Mutations in a nanobody designed against a DUF1292 domain-containing protein

Target, DUF1292 domain-containing protein: MTVSIMDAAMTYTKEDGYVGKVQFSVEGHAHEYEITLHSKRGTDWGYGLFFLNESGKEEQLEQVEDELEENDELFDQLVQAAKDKLAP

Starting nanobody, numbered sequentially along the chain: EVQLVESGGGLVKPGGSLRLSCAASGFTLDDYWMAWFRQAPGKEREFVSAIRGDSVPYYADSVKGRFTISRDNAKNSLYLQMNSLRAEDTAVYYCARTDRDGSFTSRRNYAYWGQGTLVTVSS

Co-folded model of the target and the binder:
């Protein structure tokens, strides 16, 4: 699965922990995605996967979910892209 | 034993409001991702909203600005305040809890579900 990162952001507060967003496209998919990332301590991550603008094919979204669960390198790439935007 | 019991569904006119409740037992609600999903006739369950602890809540685009998820730790209960209801919000609404970290928007990551409560938005 070939993924292209379009935008990324992350904030940290003591109250909310780490909250990140990464917007990305997937080669061969009809529509773009946004992953939201949440971690209190920066070590264990919950995430939500959404279509970015227009709702696309649910099968394609499920393929991305499967890949994120199976491909630790891809998930870590998305997390790192967001972390790289964290303000000092 | 983990149990989730939804209530508060009913018939309401477009533009109206309802508040759904989910009473949780067998676990501390604050420790898990908790979510509302909904299922319209002939469709699969779809994500509505999720929250974990005091974290920022998350919403599907179709409900942002109209629905508010909240919780009450003293009552170990999850809530969904639904405002400006539309016909397309008609569905059975389910309260759910994850079993693990991971996707909080994927219905497949939720191990525990309530029985559902029916919301009908009609003239």
């Amino acid at each position: 699965m070939t993924v292209s990162i379009m935008d990324a952001a992350m904030t940290y507060t003591k109250e909310d922990g780490y909250v990140g967003k990464v917007q990305f496209s997937v080669e061969g998919h009809a529509h773009e995605y946004e992953i939201t990332l949440h971690s209190k301590r920066g070590t264990d991550w919950g995430y939500g996967l959404f279509f970015l603008n227009e709702s696309g094919k649910e099968e394609q979204l499920e393929q991305v979910e499967d890949e994120l669960e199976e491909n630790d390198e891809l998930f870590d790439q998305l997390v790192q892209a967001a972390k790289d935007k964290l303000a000092p | 034993e983990v149990q989730l019991v939804e209530s508060g569904g009913g018939l309401v006119k477009p533009g109206g409001s309802l508040r759904l409740s989910c009473a949780a037992s067998g676990f501390t609600l604050d420790d898990y991702w908790m979510a509302w999903f909904r299922q319209a006739p002939g469709k699969e369950r779809e994500f509505v909203s999720a929250i974990r602890g005091d974290s920022v809540p998350y919403y599907a685009d179709s409900v942002k600005g109209r629905f508010t998820i909240s919780r009450d730790n003293a009552k170990n209960s999850l809530y969904l305040q639904m405002n400006s209801l539309r016909a397309e919000d008609t569905a059975v609404y389910y309260c759910a809890r994850t079993d693990r970290d991971g996707s909080f928007t994927s219905r497949r990551n939720y191990a525990y579900w309530g029985q559902g409560t029916l919301v009908t938005v009609s003239s």

All structures and binding outcomes described here come from computation, not measurement.

Round 1. V56I scores above the starting design. In CDR2, the binder's valine rests against the strand residue D16 of the target. Isoleucine keeps that contact and also reaches target V19, so its extra carbon probably helps by covering more nonpolar surface. This variant becomes the template, the best design so far, on which further mutations are made.

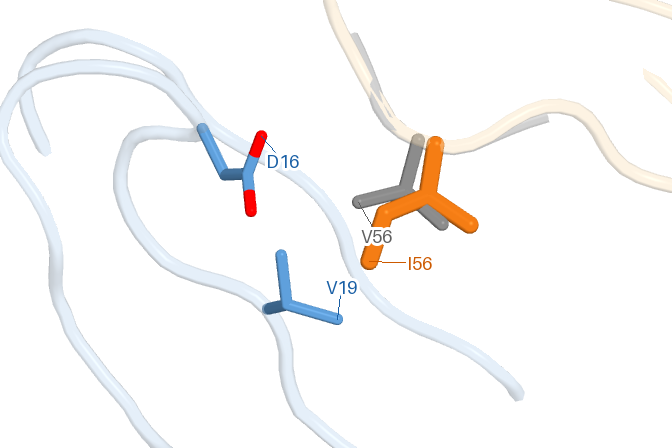
V56I beside target D16 and V19, with the old side chain in gray, the new one in orange and target residues in blue. Here and below, any dashes link polar atoms that lie close in one sampled model; the text goes by what most predictions agree on, which may be fewer bonds.

Round 2. D101Y+S103L+R108K, all in CDR3, is predicted to be deleterious. Y101 replaces a negative charge near target D44, lies against target D44 and W45, and hydrogen-bonds to target H38. L103 extends the serine's contact with target Y47 to G48 and E65. K108 keeps the arginine's salt bridge to target D66 but loses the one to E65, while binder N109 gains a hydrogen bond to target E69. These mostly favorable-looking changes do not explain the result, and the template is unchanged.

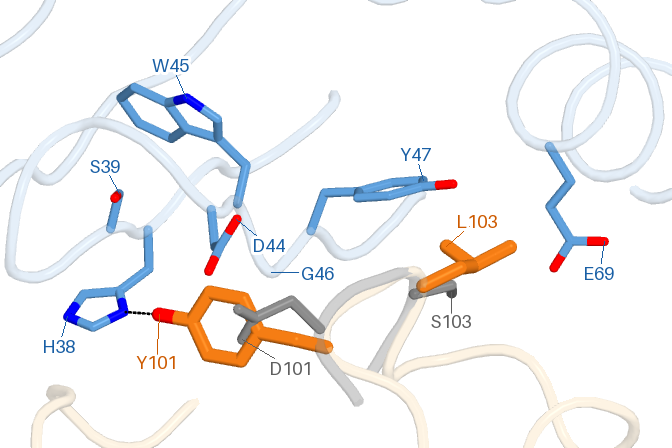
D101Y and S103L near target H38, D44, W45 and Y47.

Round 3. G102I+F104W+T105Y is expected to hurt. In the template, CDR3 residues G102 and F104 form backbone hydrogen bonds with target Y47, and T105 bonds to the backbone of target L49. All of these bonds disappear as the binder shifts. I102 only grazes target Y47 and E69, W104 meets target G48 and F50, and Y105 meets target F50, F51 and L61. Binder I56 also leaves target D16 and V19. New contacts elsewhere with target H38 and F50 apparently cannot replace the lost strand pairing.

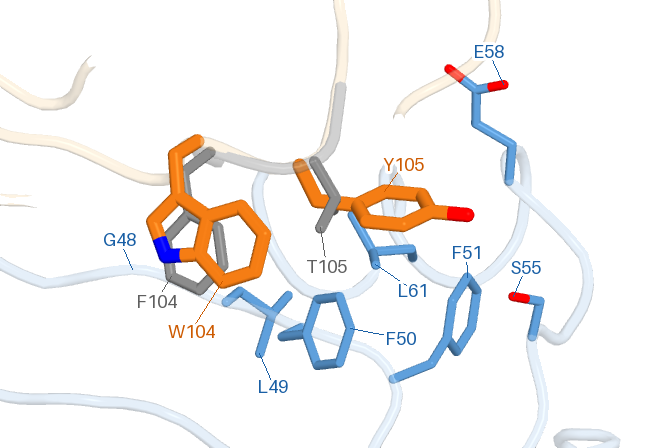
T105Y and F104W near target G48, F50, F51 and L61, with the old binder laid onto the new pose.

Round 4. The predicted effect of G102W+T105W is strongly negative. Two small CDR3 residues that bond to the target backbone, at Y47 and L49 respectively, give way to the largest side chain. The binder can no longer be placed reliably, so its new contacts are unknown. Crowding against the target strand is a plausible cause.

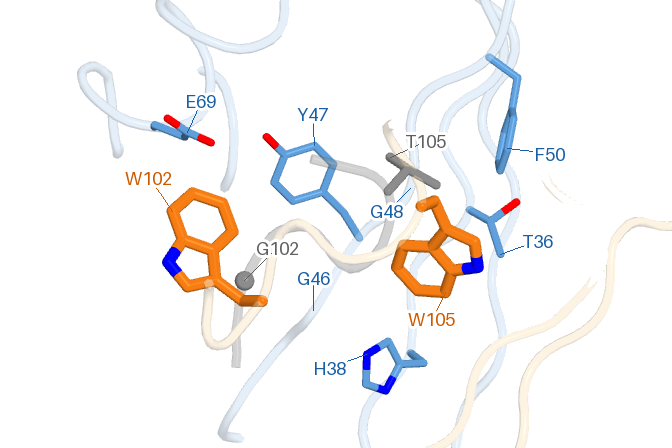
T105W and G102W with target G46, Y47, G48 and F50.

Round 5. G102R+S103F+F104Q scores far below the template. All three original residues engage target Y47, and F104 also covers target G46 and G48. No dependable model of the complex emerges. Added bulk at binder positions 102 and 103 and loss of the ring at 104 could each disturb this closely fitted segment.

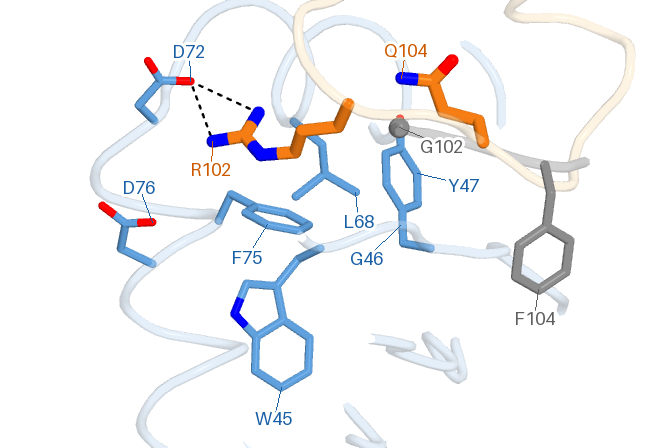
G102R and F104Q with target W45, G46 and Y47.

Round 6. On its own, D101Y is predicted to be deleterious. The binder's aspartate sits near D44 in a target loop, and tyrosine replaces this pairing of like charges with simple packing against D44. The hydrogen bond to target H38 seen in round 2 is absent. Removing an apparent repulsion is evidently not enough, and the contacts do not show why aspartate is preferred.

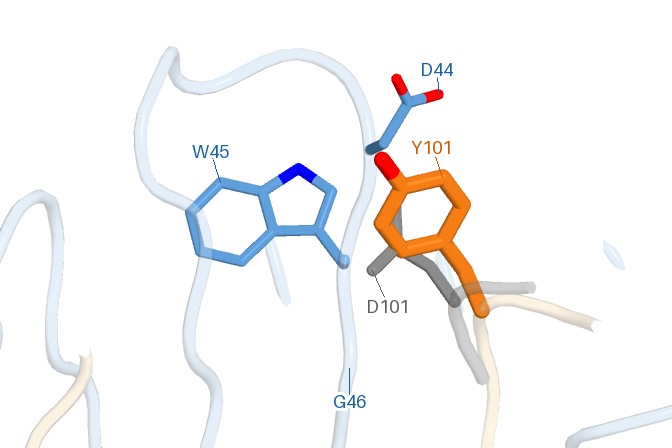
D101Y beside target D44, W45 and G46.

Round 7. Y58N+S103I+S106Y is expected to hurt greatly. In the template, Y58 of CDR2 lies against target T36, S103 touches target Y47, and S106 makes only glancing contact with target E65. The mutant has no well-defined binding position. Loss of the CDR2 ring or extra bulk in CDR3 may be responsible, but this round cannot separate them.

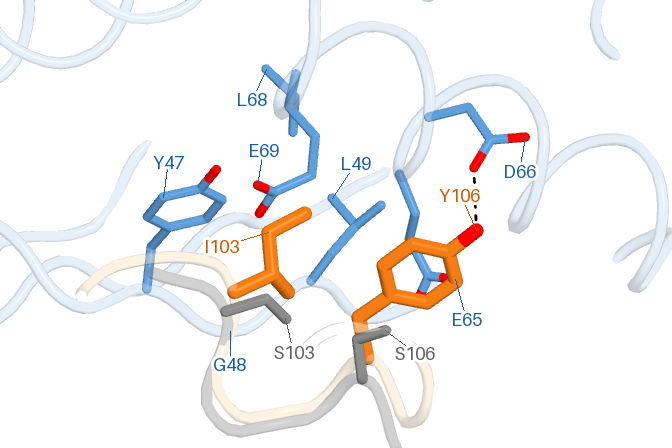
S103I and S106Y with target Y47, E65, D66 and E69.

Round 8. G102I alone has a strongly negative predicted effect. The glycine pairs its backbone with target Y47, and replacing it is enough to leave the binder without a reliable placement. A branched side chain probably obstructs the close approach or backbone shape that pairing requires. The same mutation is part of a milder loss in round 3, where the accompanying mutations may permit an alternative fit.

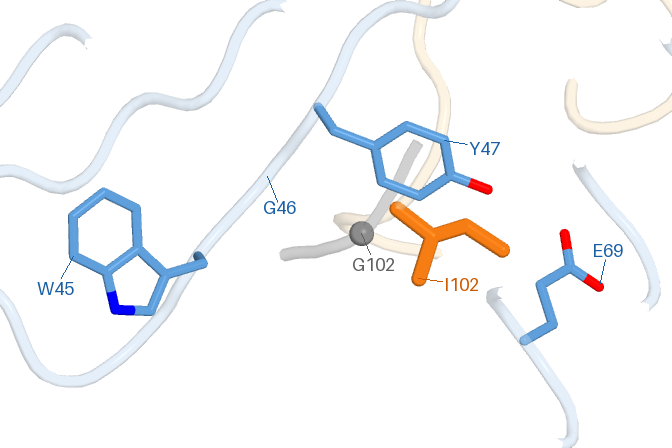
G102I with target W45, G46, Y47 and E69.

Round 9. G102H scores far below the template. As with isoleucine, the glycine's pairing with target Y47 gives way to a complex too uncertain to interpret. Aliphatic, aromatic and charged replacements have now all appeared in poorer designs, suggesting that binder position 102 favors having no side chain.

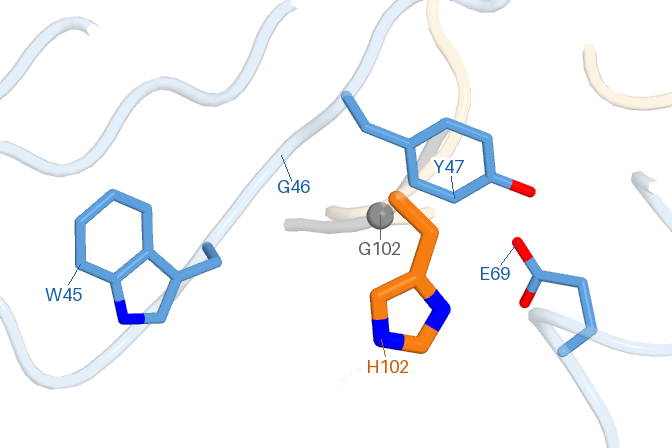
G102H with target W45, G46, Y47 and E69.

Round 10. R52W+I56Y+S103L is predicted to be strongly beneficial and becomes the template. In CDR2, R52 has no stable partner, whereas W52 lies against target H38 and K40 and hydrogen-bonds to the backbone of target D16. Y56 retains the isoleucine's contacts with target D16 and V19, adds H38, and hydrogen-bonds to D16. In CDR3, L103 reaches target E65 as well as Y47. The binder shifts, so that its D31 forms a salt bridge with target K40, its Y58 meets target F50, and its D61 bonds to target S55. In exchange, binder F104 loses target G46, and binder T105 loses target G48 and L49. Aromatic rings bearing hydrogen-bond donors plausibly suit this partly polar surface, although no single mutation can be credited.

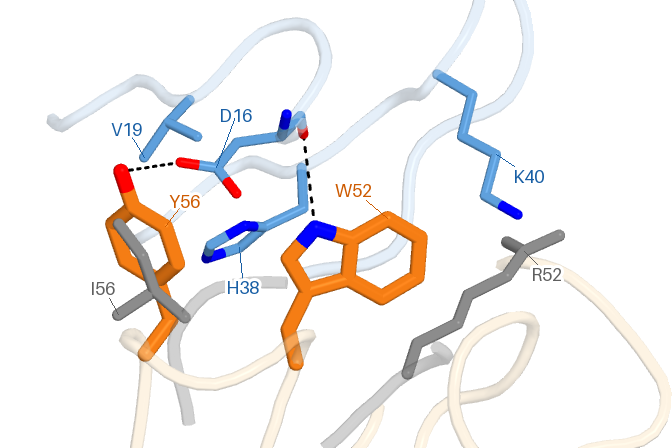
I56Y and R52W near target D16, V19, H38 and K40.

Round 11. G53L+R108K is expected to help and is carried forward. Neither original residue holds a persistent contact in the shifted template. L53 in CDR2 now rests against target D16, and K108 forms a salt bridge with E69 on a target helix, while binder W52 loses its bond to the target D16 backbone. The gain may come from added packing, charge pairing or both.

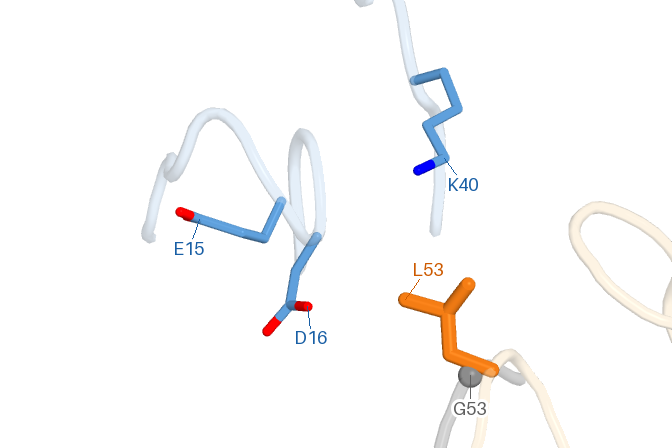
G53L beside target E15, D16 and K40.

Round 12. W52L+L103A+F104L scores far below the new template. Each side chain shrinks. L52 keeps target H38 but loses K40, and L104 keeps its pairing with target Y47 but loses G48 and F50. A103 still touches target Y47 and E65 and adds a backbone hydrogen bond to target E69. The binder moves, breaking the links from its Y56 to target D16 and its K108 to target E69. Reduced aromatic coverage is a likely contributor.

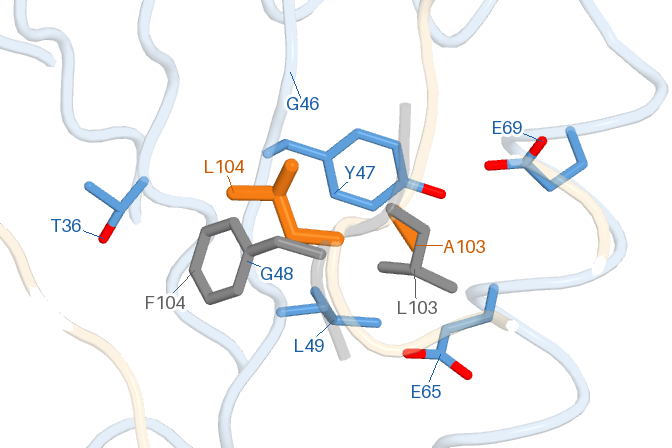
F104L and L103A near target Y47, G48, E65 and E69.

Round 13. For Y58W, the predicted effect is large and negative. The template's tyrosine fits against the target strand residues T36, H38 and F50 and hydrogen-bonds to H38. Tryptophan keeps target T36 and F50 but loses H38 entirely, and the salt bridge from binder D31 to target K40 also disappears. The site seems to favor tyrosine's particular shape and hydroxyl over a larger ring.

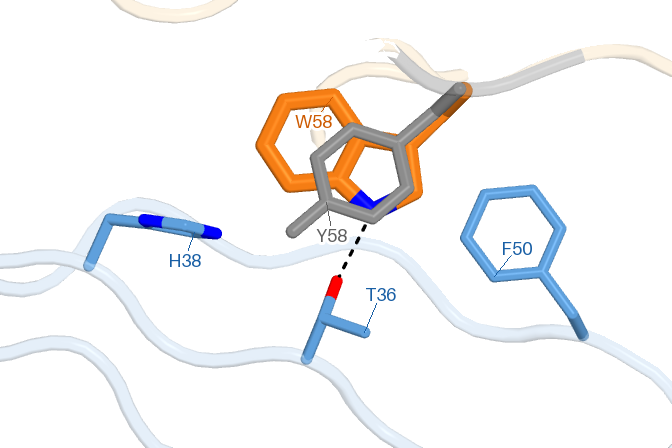
Y58W among target T36, H38 and F50.

Round 14. Y56T+L103A is predicted to be strongly deleterious. T56 holds none of the tyrosine's contacts with target D16, V19 and H38, and A103 retains target Y47 but not E65. Binder W52 and D54 gain hydrogen bonds to target D16, though D54 also brings a like charge close to it, and binder D61 loses target S55. The shorter side chains probably leave too much of the surface uncovered.

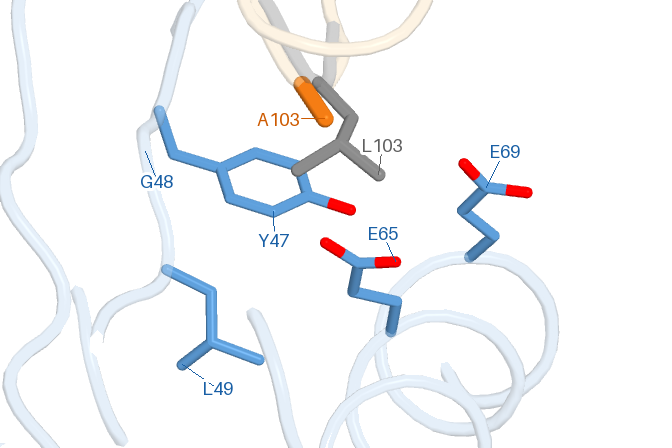
L103A near target Y47, G48 and E65.

Round 15. L53F scores below the template. Phenylalanine preserves the leucine's contact with target D16 and adds target K40, and binder W52 regains its bond to the target D16 backbone. These gains do not account for the decline, so a richer set of contacts need not mean a better design. Leucine stays.

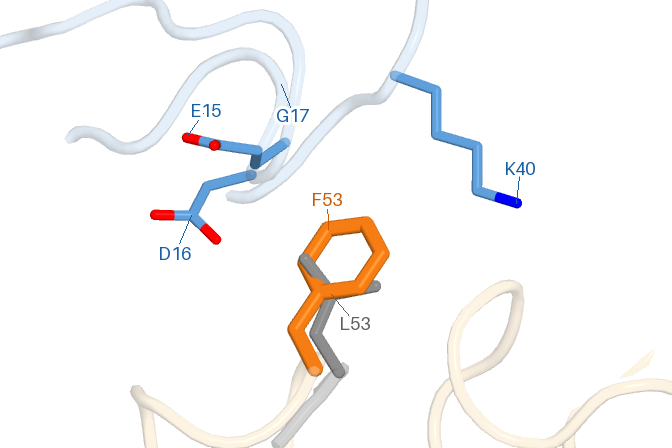
L53F beside target E15, D16, G17 and K40.

Round 16. D101R+F104L is expected to hurt substantially. R101 turns the like-charge pairing with target D44 into a salt bridge. However, L104 again loses target G48 and F50 while staying paired with Y47, and binder D31 separates from target K40. Complementary charge at position 101 does not rescue the combination, and either mutation could contribute to the loss.

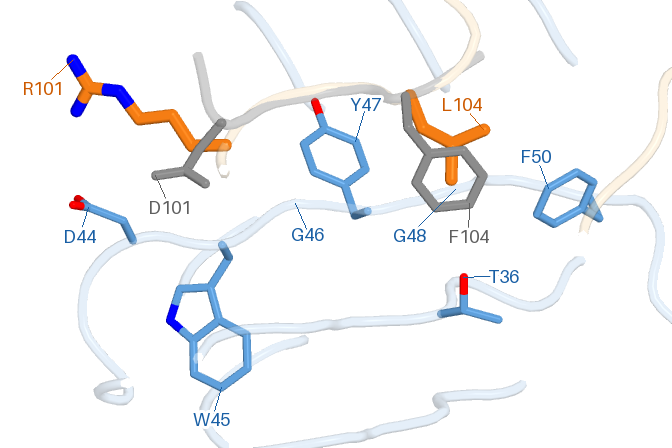
F104L and D101R near target D44, Y47, G48 and F50.

Round 17. The predicted effect of D101Q is strongly negative. Glutamine removes the charge, keeps the contacts with target D44 and W45, and adds a hydrogen bond to the W45 backbone. Binder L103 also gains target G48. Nothing in these contacts explains the penalty. One untested possibility is that aspartate helps to hold CDR3 in shape.

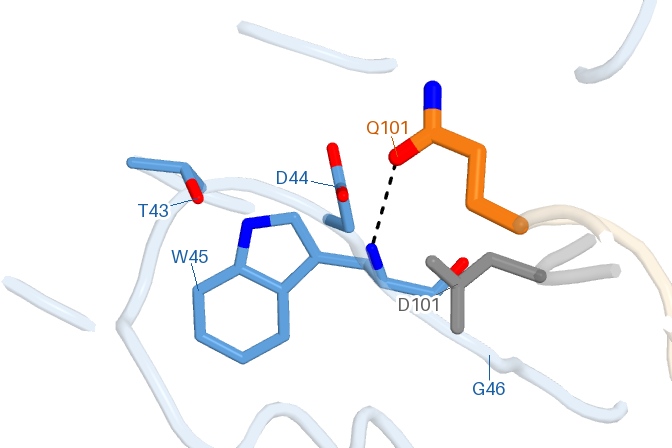
D101Q beside target T43, D44, W45 and G46.

Round 18. Y56N+D101T scores far below the template. N56 still hydrogen-bonds to target D16 and touches H38, but lacks the ring's packing against D16 and V19. T101 remains against target D44 and W45. Binder W52 and L53 gain contacts around target D16, S39 and K40, while binder T105 loses target F50. The result fits a preference for Y56, D101 or both.

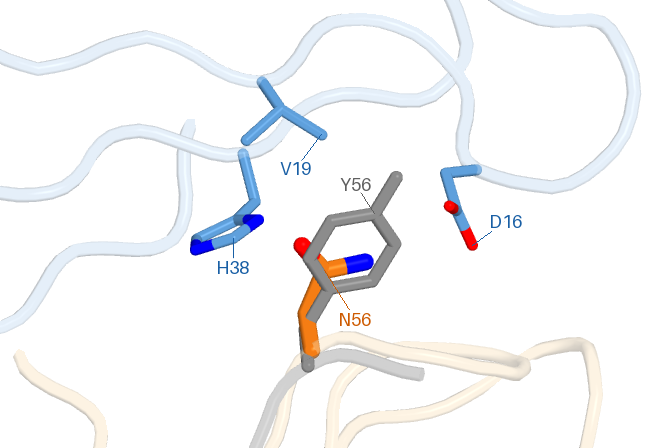
Y56N near target D16, V19 and H38.

Round 19. W52K+L103S+K108R is predicted to be neutral, and the template is kept. K52 gives up the tryptophan's contacts with target H38 and K40, and S103 keeps only target Y47. The bridge from binder D31 to target K40 and the hydrogen bond from binder Y56 to target D16 are also lost. In return, R108 pairs with both target D66 and E69, binder F104 regains target G46, and binder T105 regains target G48 and L49. A closer CDR3 fit may offset the losses elsewhere.

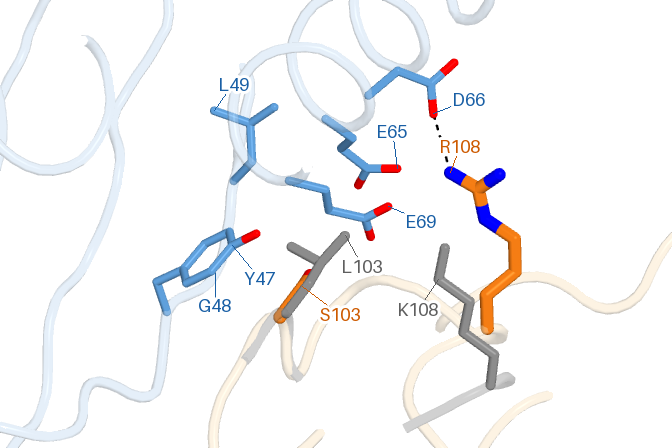
L103S and K108R near target Y47, E65, D66 and E69.

The best design is the template established in round 11. It carries R52W+G53L+V56Y+S103L+R108K relative to the starting nanobody, scores far above it, and has a confidently predicted interface.

Final sequence: EVQLVESGGGLVKPGGSLRLSCAASGFTLDDYWMAWFRQAPGKEREFVSAIWLDSYPYYADSVKGRFTISRDNAKNSLYLQMNSLRAEDTAVYYCARTDRDGLFTSRKNYAYWGQGTLVTVSS

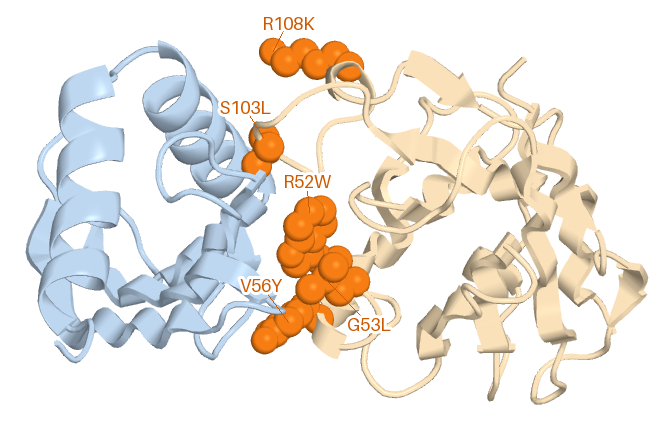
The final complex, with the target in pale blue, the binder in pale orange and side chains that differ from the start as orange spheres.

Against this target, the predictions favor a CDR3 that pairs its backbone with the target's, through binder G102 to target W45 and Y47 and binder F104 to target Y47. Glycine is strongly preferred at 102. Phenylalanine at 104 also covers target G48 and F50, and every design replacing it scores lower, although it is never mutated alone. Nearby, binder T105 touches target F50 and bonds to E65. Aspartate is favored at binder position 101 despite its proximity to target D44.

In CDR2, the predictions favor aromatic side chains that can also form hydrogen bonds: Y58 against target T36, H38 and F50, and Y56 against target D16, V19 and H38. Leucine is preferred to phenylalanine at binder position 53. Binder W52 and L103 belong to the best design but appear replaceable when other contacts compensate. Around this core, a basic residue at binder position 108 complements target E69, while binder D31 and D61 meet target K40 and S55, respectively. The changes to avoid are adding a side chain at 102, enlarging Y58 to tryptophan, trading the rings at 56 or 104 for smaller groups, and replacing D101 merely to relieve an apparent charge conflict.